# Shaping an antibody against a glyoxalase-like protein

How can one binder suit both oily and charged surfaces? This site, on a glyoxalase-like domain-containing protein from Actinomycetes, places a helix bearing aromatic rings beside acidic, basic and polar groups. Covering nonpolar surface is usually favorable, whereas taking water away from a charge has a cost.

Target sequence: MGVEVQVTFDCADPGALVEFWAYAVGGTVQPPPDGFASWAEALTAWGVPISEHNSRSAVIDPGGVTPRLFFQRVPEPKTAKNRVHLDLRAAPGLTGASRTGSAWAT

Starting antibody Fv: VH: EVQLVQSGAEVKKPGSSVKVSCKASGYTFTDSYIHWVRQAPGQGLEWIGYINPASGYAKYAQKFQGRVTLTSDKSTSTAYMELSSLRSEDTAVYYCARRKKGKLGFDVWGQGTTVTVSS VL: DIQMTQSPSSLSASVGDRVTITCRASEHEVVIVSWYQQKPGKVPKLLIYNNDKLQEGVPSRFSGSGSGTDFTLTISSLQPEDVATYYCQHFGGETWTFGQGTRLEIK

Structure prediction before any mutation:
Amino acid sequence: MGVEVQVTFDCADPGALVEFWAYAVGGTVQPPPDGFASWAEALTAWGVPISEHNSRSAVIDPGGVTPRLFFQRVPEPKTAKNRVHLDLRAAPGLTGASRTGSAWAT
Amino acid sequence: EVQLVQSGAEVKKPGSSVKVSCKASGYTFTDSYIHWVRQAPGQGLEWIGYINPASGYAKYAQKFQGRVTLTSDKSTSTAYMELSSLRSEDTAVYYCARRKKGKLGFDVWGQGTTVTVSS
Amino acid sequence: DIQMTQSPSSLSASVGDRVTITCRASEHEVVIVSWYQQKPGKVPKLLIYNNDKLQEGVPSRFSGSGSGTDFTLTISSLQPEDVATYYCQHFGGETWTFGQGTRLEIK
């Protein structure tokens, strides 16, 4: 019995990094819960200050191939290269040649 | 209508600083990124960096790290680029450009600001 | 920063020709490409974003595609108003980089 894996990225700007990774893995930015048209609407309804609206974001893969990618804002700047990177390989039948290669977590 | 309107041309001496403004209108300023790009006479486009007006976070190209500062003012919907320790090779047209969230391309450009650095 | 090489640096073609311009990324990097047109004396204009999405208001004769590390802007039937310099731009997750440009002229 295996365990589910989530990959977490510590970053300075979750909203920017999530856009790259959603495209790169063929996933989507995690949508707001049912009943809300946007994350801004949901977060406002839950009382989250606007300054915290870009504290976290996620990429999901409804097809179940890529684990959930989670992005959280941290105050610490990156001081060294990552020692883990994600190697992307296009699945049979996918289009988009730019999705084959290596990408570094920030 | 979405517009980016930049401050006027500047003539500067080597070693000084320049600050270019970029006023946004026609959209919610904090919903998009502002990028800065320059173009020396007869040359190609060169990316300088971006600012996220919602958070104030800025990212710079390595070449400009330490000499450029990007800021914004939410209350006036204005972004600023300050470049210090000017050299003659910094003579260029400087553009601001908008990138919408979810769109990996710069869809609106300012008119450009000519900065001339001469002794 | 990710390296991008744009080719050719200039070309001349006739009205109605199919024109292709290529931008090559580092073999080890995933990138997302956009394309820009800059007419003489004008500001740059977005043509293609997210590798292959046509910007609103851009004629359908423009298209973008990619294969491996090679990304291509195609003009299916060159028009006189297409005289410009064309730039690719890539995003590698952190920073953005322009290609050196391709100057397109009409014979």

All structures and binding effects here are computed predictions, not experimental findings. Numbering runs sequentially along each chain. Each step alters the running best, initially the starting antibody, and changes carry forward only where stated.

## Step 1

Heavy-chain Y50 grazes target D13 and A16, and N52 grazes target D13 and N54. What do Y50F and N52E do?

Predicted affinity decreases. No reliable pose emerges, so contacts cannot explain the loss or assign it to either change.

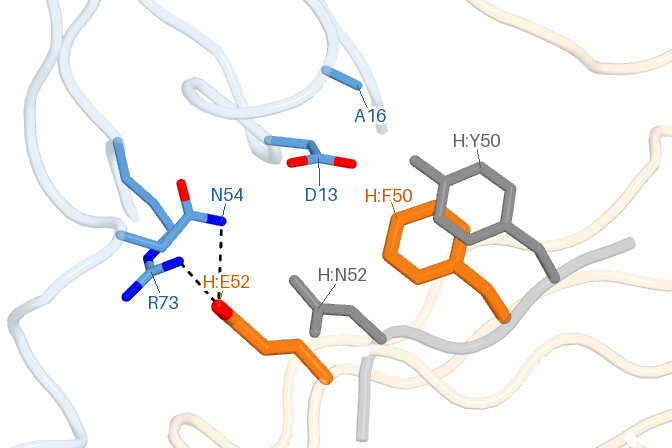
Heavy-chain Y50F and N52E, with old side chains gray, new ones orange, and target D13, A16, N54 and R73 blue. Throughout, dashed lines are the polar contacts of just the one model drawn; the text goes by what most predictions agree on, which may be fewer bonds.

## Step 2

Light-chain I32 rests against target F20 and Y23, while G92 brushes that F20. How do I32L and G92Y fare?

The pair is predicted to weaken binding. It shifts a branch and adds a ring, but an uncertain pose leaves the cause open.

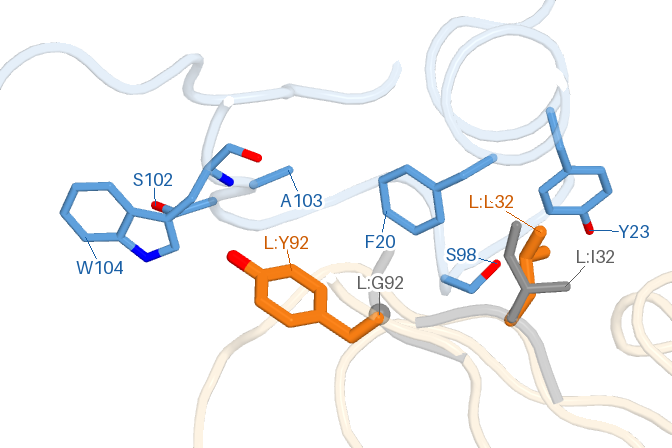
Light-chain I32L and G92Y overlaid on the earlier pose, with target F20, Y23 and W104.

## Step 3

Light-chain V30 contacts target F20, L88, R99 and G101 and pairs backbones with S102. Light-chain F91 also meets target F20. What follows from V30Q and F91Y?

Predicted affinity falls, without a dependable pose. A polar amide may suit position 30 poorly, though it is not tested alone.

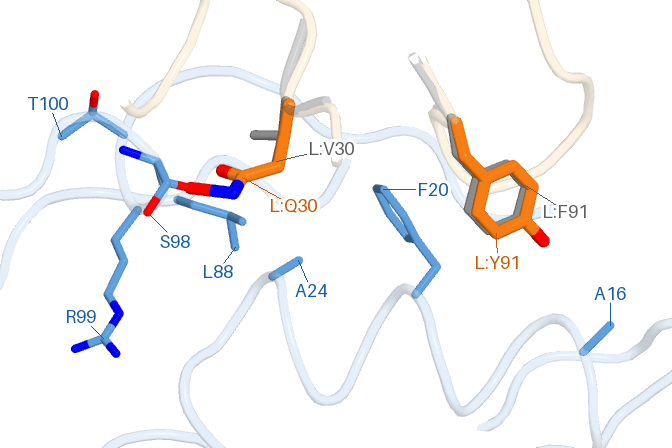
Light-chain V30Q and F91Y with target A16, F20, L88 and R99.

## Step 4

Heavy-chain Y57 lies against target A12 and D13, and light-chain I32 against target F20 and Y23. What about Y57V and I32G?

Binding is predicted to weaken. The pose is unresolved, but glycine plausibly leaves the target's rings uncovered.

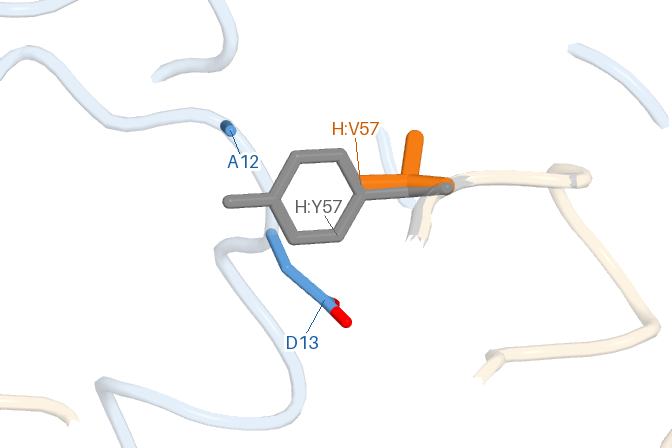
Heavy-chain Y57V overlaid on the earlier pose, with target A12 and D13.

## Step 5

In CDR-L3, light-chain G92 skims target F20, and G93 skims target L17 and F20. What happens with G92M and G93F?

Predicted affinity drops, and placement is uncertain. Replacing both glycines with bulky residues may crowd or stiffen the loop.

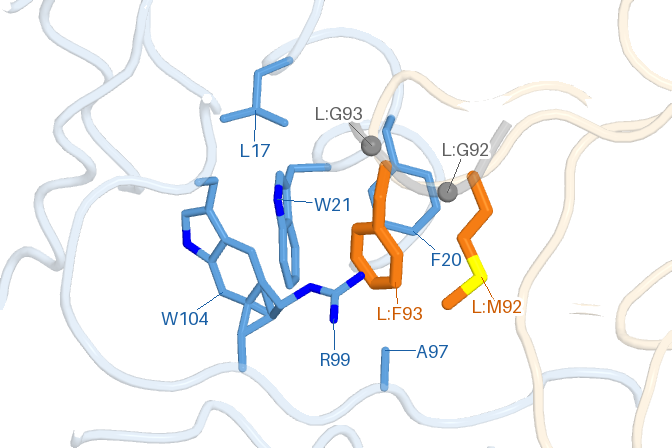
Light-chain G92M and G93F with target L17, F20 and W104.

## Step 6

Only glancing contacts link heavy-chain N52 to target D13 and N54, light-chain E29 to target S102 and W104, and light-chain G92 to target F20. What do N52E, E29Q and G92Y do?

Predicted affinity increases, and all three enter the running best. Heavy-chain E52 forms a salt bridge with target R73 and a hydrogen bond with N54. Light-chain Y92 meets target F20 and A103 and bonds to the W104 backbone, while light-chain Q29 stays peripheral.

The pose shifts, separating heavy-chain R99 from target E19. N52E and G92Y each appeared in a losing pair, so their value probably depends on context.

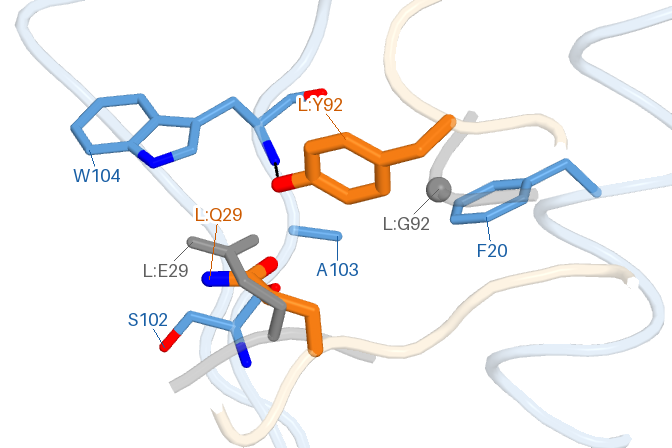
Light-chain G92Y and E29Q with target F20, S102, A103 and W104.

## Step 7

Heavy-chain K101 has no steady partner, and light-chain I32 covers target F20 and Y23. How do K101D and I32L fare?

Predicted affinity is essentially unchanged, and neither is kept. The aspartate finds no partner, and leucine covers the same rings, suggesting some tolerance of hydrocarbon shape.

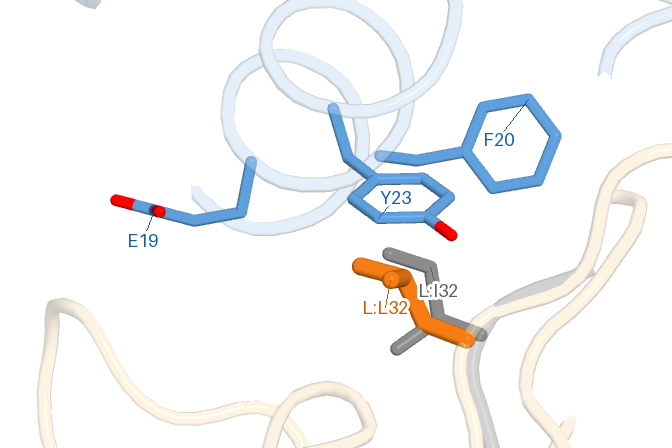
Light-chain I32L with target E19, F20 and Y23.

## Step 8

Heavy-chain Y50 now touches and hydrogen-bonds to target D13, while light-chain F91 contacts target A16, L17 and F20. What comes of Y50F and F91Y?

Together they are predicted to strengthen binding, and both are kept. The rings retain their neighbors, although the hydrogen bond disappears. These contacts do not explain the gain.

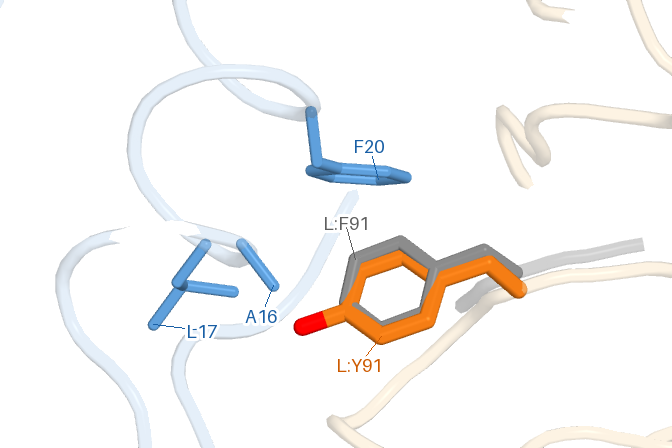
Light-chain F91Y with target A16, L17 and F20.

## Step 9

Heavy-chain Y33 bonds to target D13 and N54, E52 engages target N54 and R73, and L104 touches target A16 and E19. What about Y33P, E52F and L104W?

Predicted affinity decreases sharply, with no trustworthy pose. Lost polar bonds, proline's backbone constraint and tryptophan's bulk could each contribute.

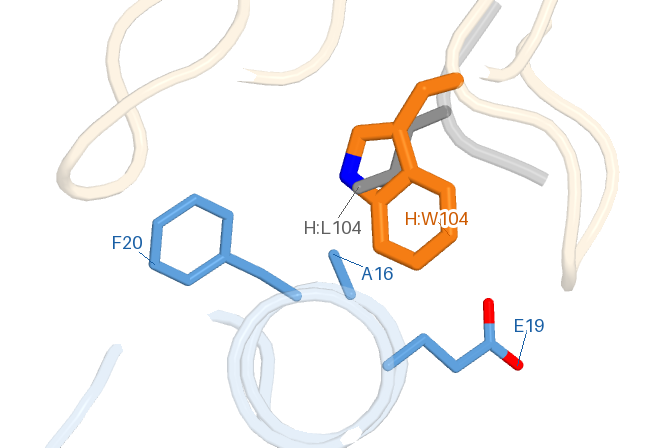
Heavy-chain L104W with target A16, E19 and F20.

## Step 10

Heavy-chain F50 contacts target D13. Light-chain Q29 grazes target S102 and W104, and I32 covers target F20 and Y23. What follows from F50R, Q29M and I32Q?

Much weaker binding is predicted. The pose is unclear, but polar replacements for two nonpolar contact residues may be costly to bury.

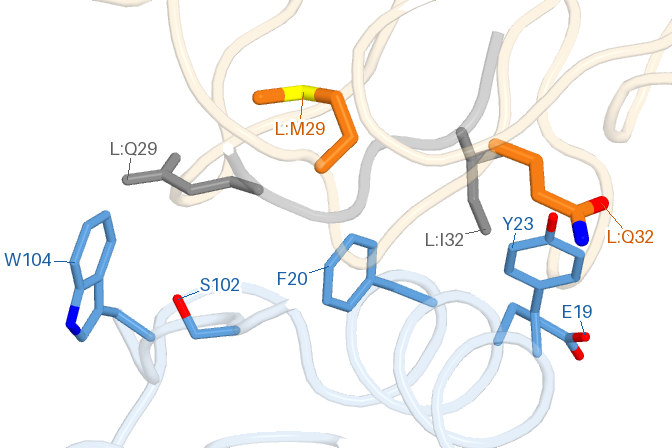
Light-chain Q29M and I32Q overlaid on the earlier pose, with target F20, Y23, S102 and W104.

## Step 11

Heavy-chain Y33 bonds to target D13 and N54, while K101 remains unpartnered. Light-chain V30 meets target F20, Y23, A24 and the S102 backbone. How do Y33N, K101R and V30I fare?

Predicted affinity rises, and all three carry forward. Heavy-chain N33 keeps the bond to target D13, and heavy-chain R101 bonds to target N54. Light-chain I30 extends its packing to target L88 and R99. Fuller packing and redistributed hydrogen bonds may both help.

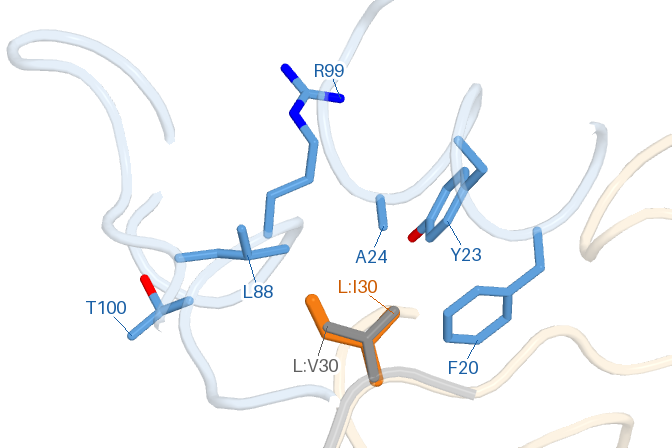
Light-chain V30I with target F20, Y23, A24, L88 and R99.

## Step 12

Light-chain Y91 and Y92 both touch target F20 and bond to the target backbone, at L17 and W104 respectively. Light-chain G93 brushes target T106. What do Y91F, Y92P and G93F do?

They are predicted to weaken binding. Light-chain F91 keeps its packing but loses the bond, P92 has no lasting contact, and F93 meets target W104. That new contact apparently cannot offset the losses.

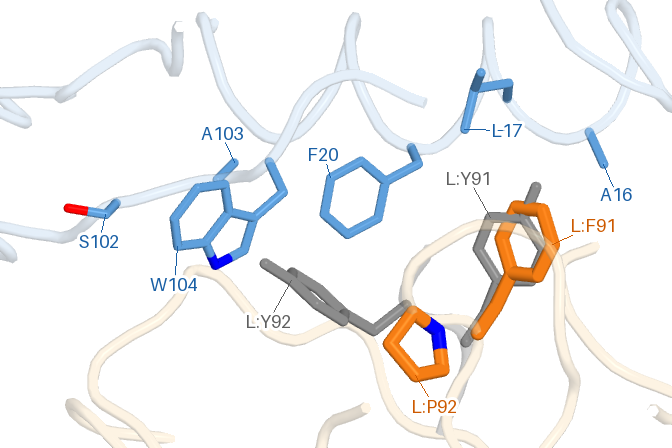
Light-chain Y91F and Y92P with target L17, F20 and W104.

## Step 13

Heavy-chain E52 engages target N54 and R73, and light-chain Y91 bonds to the target L17 backbone. What happens with E52D and Y91F?

Predicted affinity decreases. The shorter acid still pairs with target R73 but misses N54, and phenylalanine again loses the backbone bond. Heavy-chain S55 and R101 also lose hydrogen bonds. Reach, the hydroxyl or both may matter.

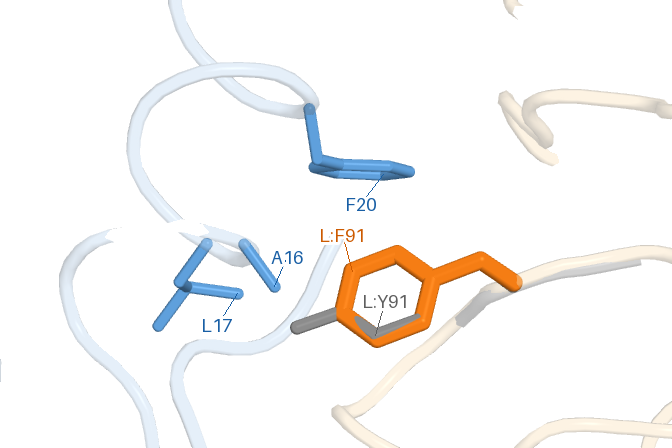
Light-chain Y91F with target A16, L17 and F20.

## Step 14

Heavy-chain L104 rests on target A16, E19 and F20. Light-chain N51 bonds to target Y23, and G93 skims target T106. What about L104V, N51W and G93S?

A large loss of affinity is predicted, without a reliable pose. Valine may reach the helix less well, and tryptophan may crowd target Y23.

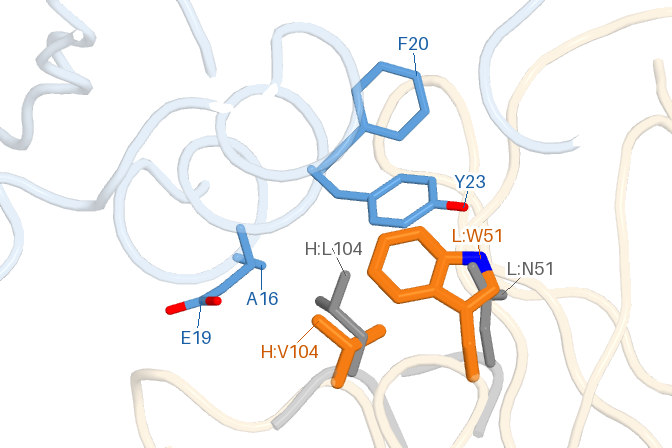
Heavy-chain L104V and light-chain N51W with target A16, E19, F20 and Y23.

## Step 15

Heavy-chain Y57 contacts target A12 and R73 and bonds to the V74 backbone. Light-chain G93 grazes target T106. What comes of Y57Q and G93D?

Binding is predicted to strengthen, and both join the running best. Glutamine preserves tyrosine's contacts, while aspartate forms a salt bridge with target K78. That pairing plausibly helps offset hydrogen bonds lost by heavy-chain S55 and R101, though neither change is isolated.

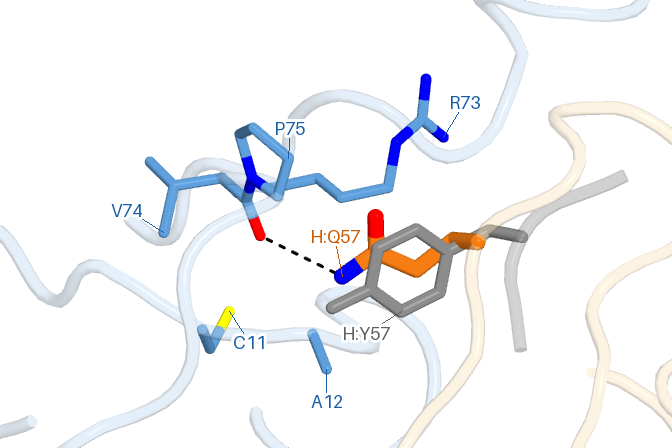
Heavy-chain Y57Q with target A12, R73 and V74.

## Step 16

Heavy-chain F50 lies against target A12 and D13, and light-chain D93 pairs with target K78. How do F50R and D93H fare?

Predicted affinity falls steeply, leaving no dependable pose. Histidine probably forfeits the salt bridge. Both steps containing F50R bring large losses, hinting that arginine fits poorly despite the nearby acid.

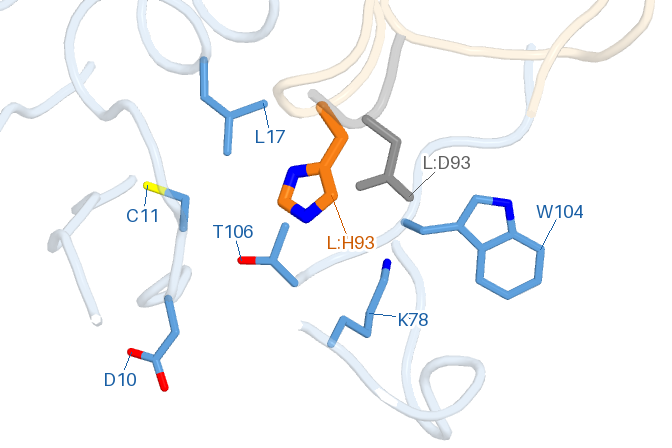
Light-chain D93H overlaid on the earlier pose, with target K78, W104 and T106.

## Step 17

Heavy-chain E52 engages target N54 and R73, and R101 touches target N54. Light-chain I32 covers target F20 and Y23. What do E52Q, R101T and I32V do?

They are predicted to weaken binding. Glutamine holds target N54 but loses the salt bridge, threonine has no steady contact, and valine still meets both rings. The missing charge pair is a likely contributor.

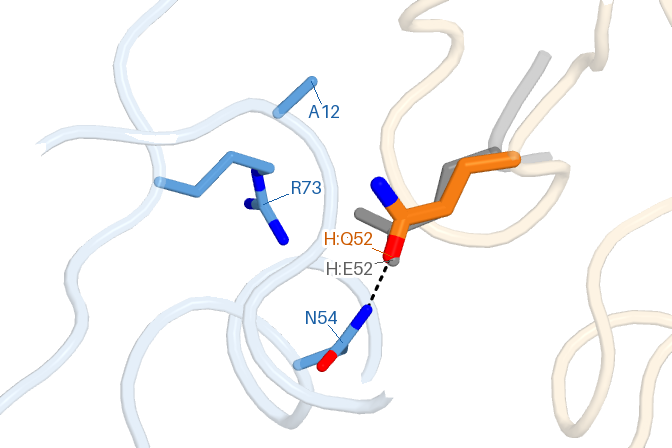
Heavy-chain E52Q with target A12, N54 and R73.

## What the target asks of a binder

The best design comes from step 15, with a confidently modelled interface and predicted binding far stronger than at the start. It carries heavy-chain Y33N, Y50F, N52E, Y57Q and K101R, plus light-chain E29Q, V30I, F91Y, G92Y and G93D.

Final sequence: VH: EVQLVQSGAEVKKPGSSVKVSCKASGYTFTDSNIHWVRQAPGQGLEWIGFIEPASGQAKYAQKFQGRVTLTSDKSTSTAYMELSSLRSEDTAVYYCARRKRGKLGFDVWGQGTTVTVSS VL: DIQMTQSPSSLSASVGDRVTITCRASEHQIVIVSWYQQKPGKVPKLLIYNNDKLQEGVPSRFSGSGSGTDFTLTISSLQPEDVATYYCQHYYDETWTFGQGTRLEIK

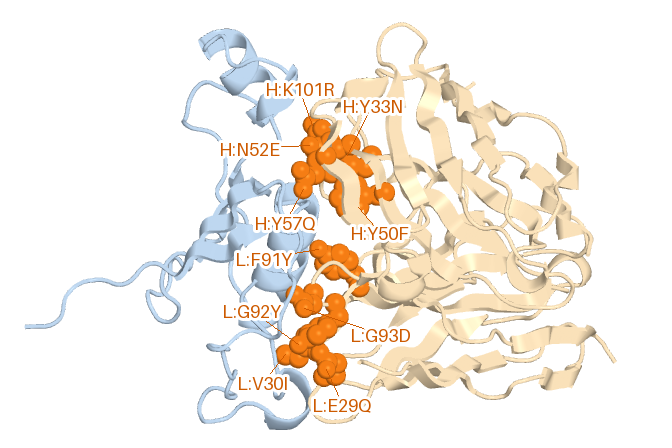
The final complex, with the target pale blue, the binder pale orange and side chains that differ from the start as orange spheres.

Because changes come in groups, single-position preferences are inferences. The predictions favor nonpolar cover for the target helix spanning A16 to Y23: aliphatic side chains at light-chain 30 and 32 and heavy-chain 104, with tyrosines at light-chain 91 and 92. The first tyrosine also bonds to the target L17 backbone.

Around that patch, they favor acids at heavy-chain 52 and light-chain 93, facing target R73 and K78, with glutamate at 52 long enough to reach target N54 too. Amides at heavy-chain 33 and 57 bond to target D13 and the V74 backbone. Heavy-chain F50 covers target A12 and D13, and heavy-chain R99 balances that aspartate's charge.

The predictions disfavor combinations that put polar residues at light-chain 30 or 32, remove the side chain at 32, neutralize either acid, or introduce proline at contact positions, arginine at heavy-chain 50 or tryptophan beside the helix.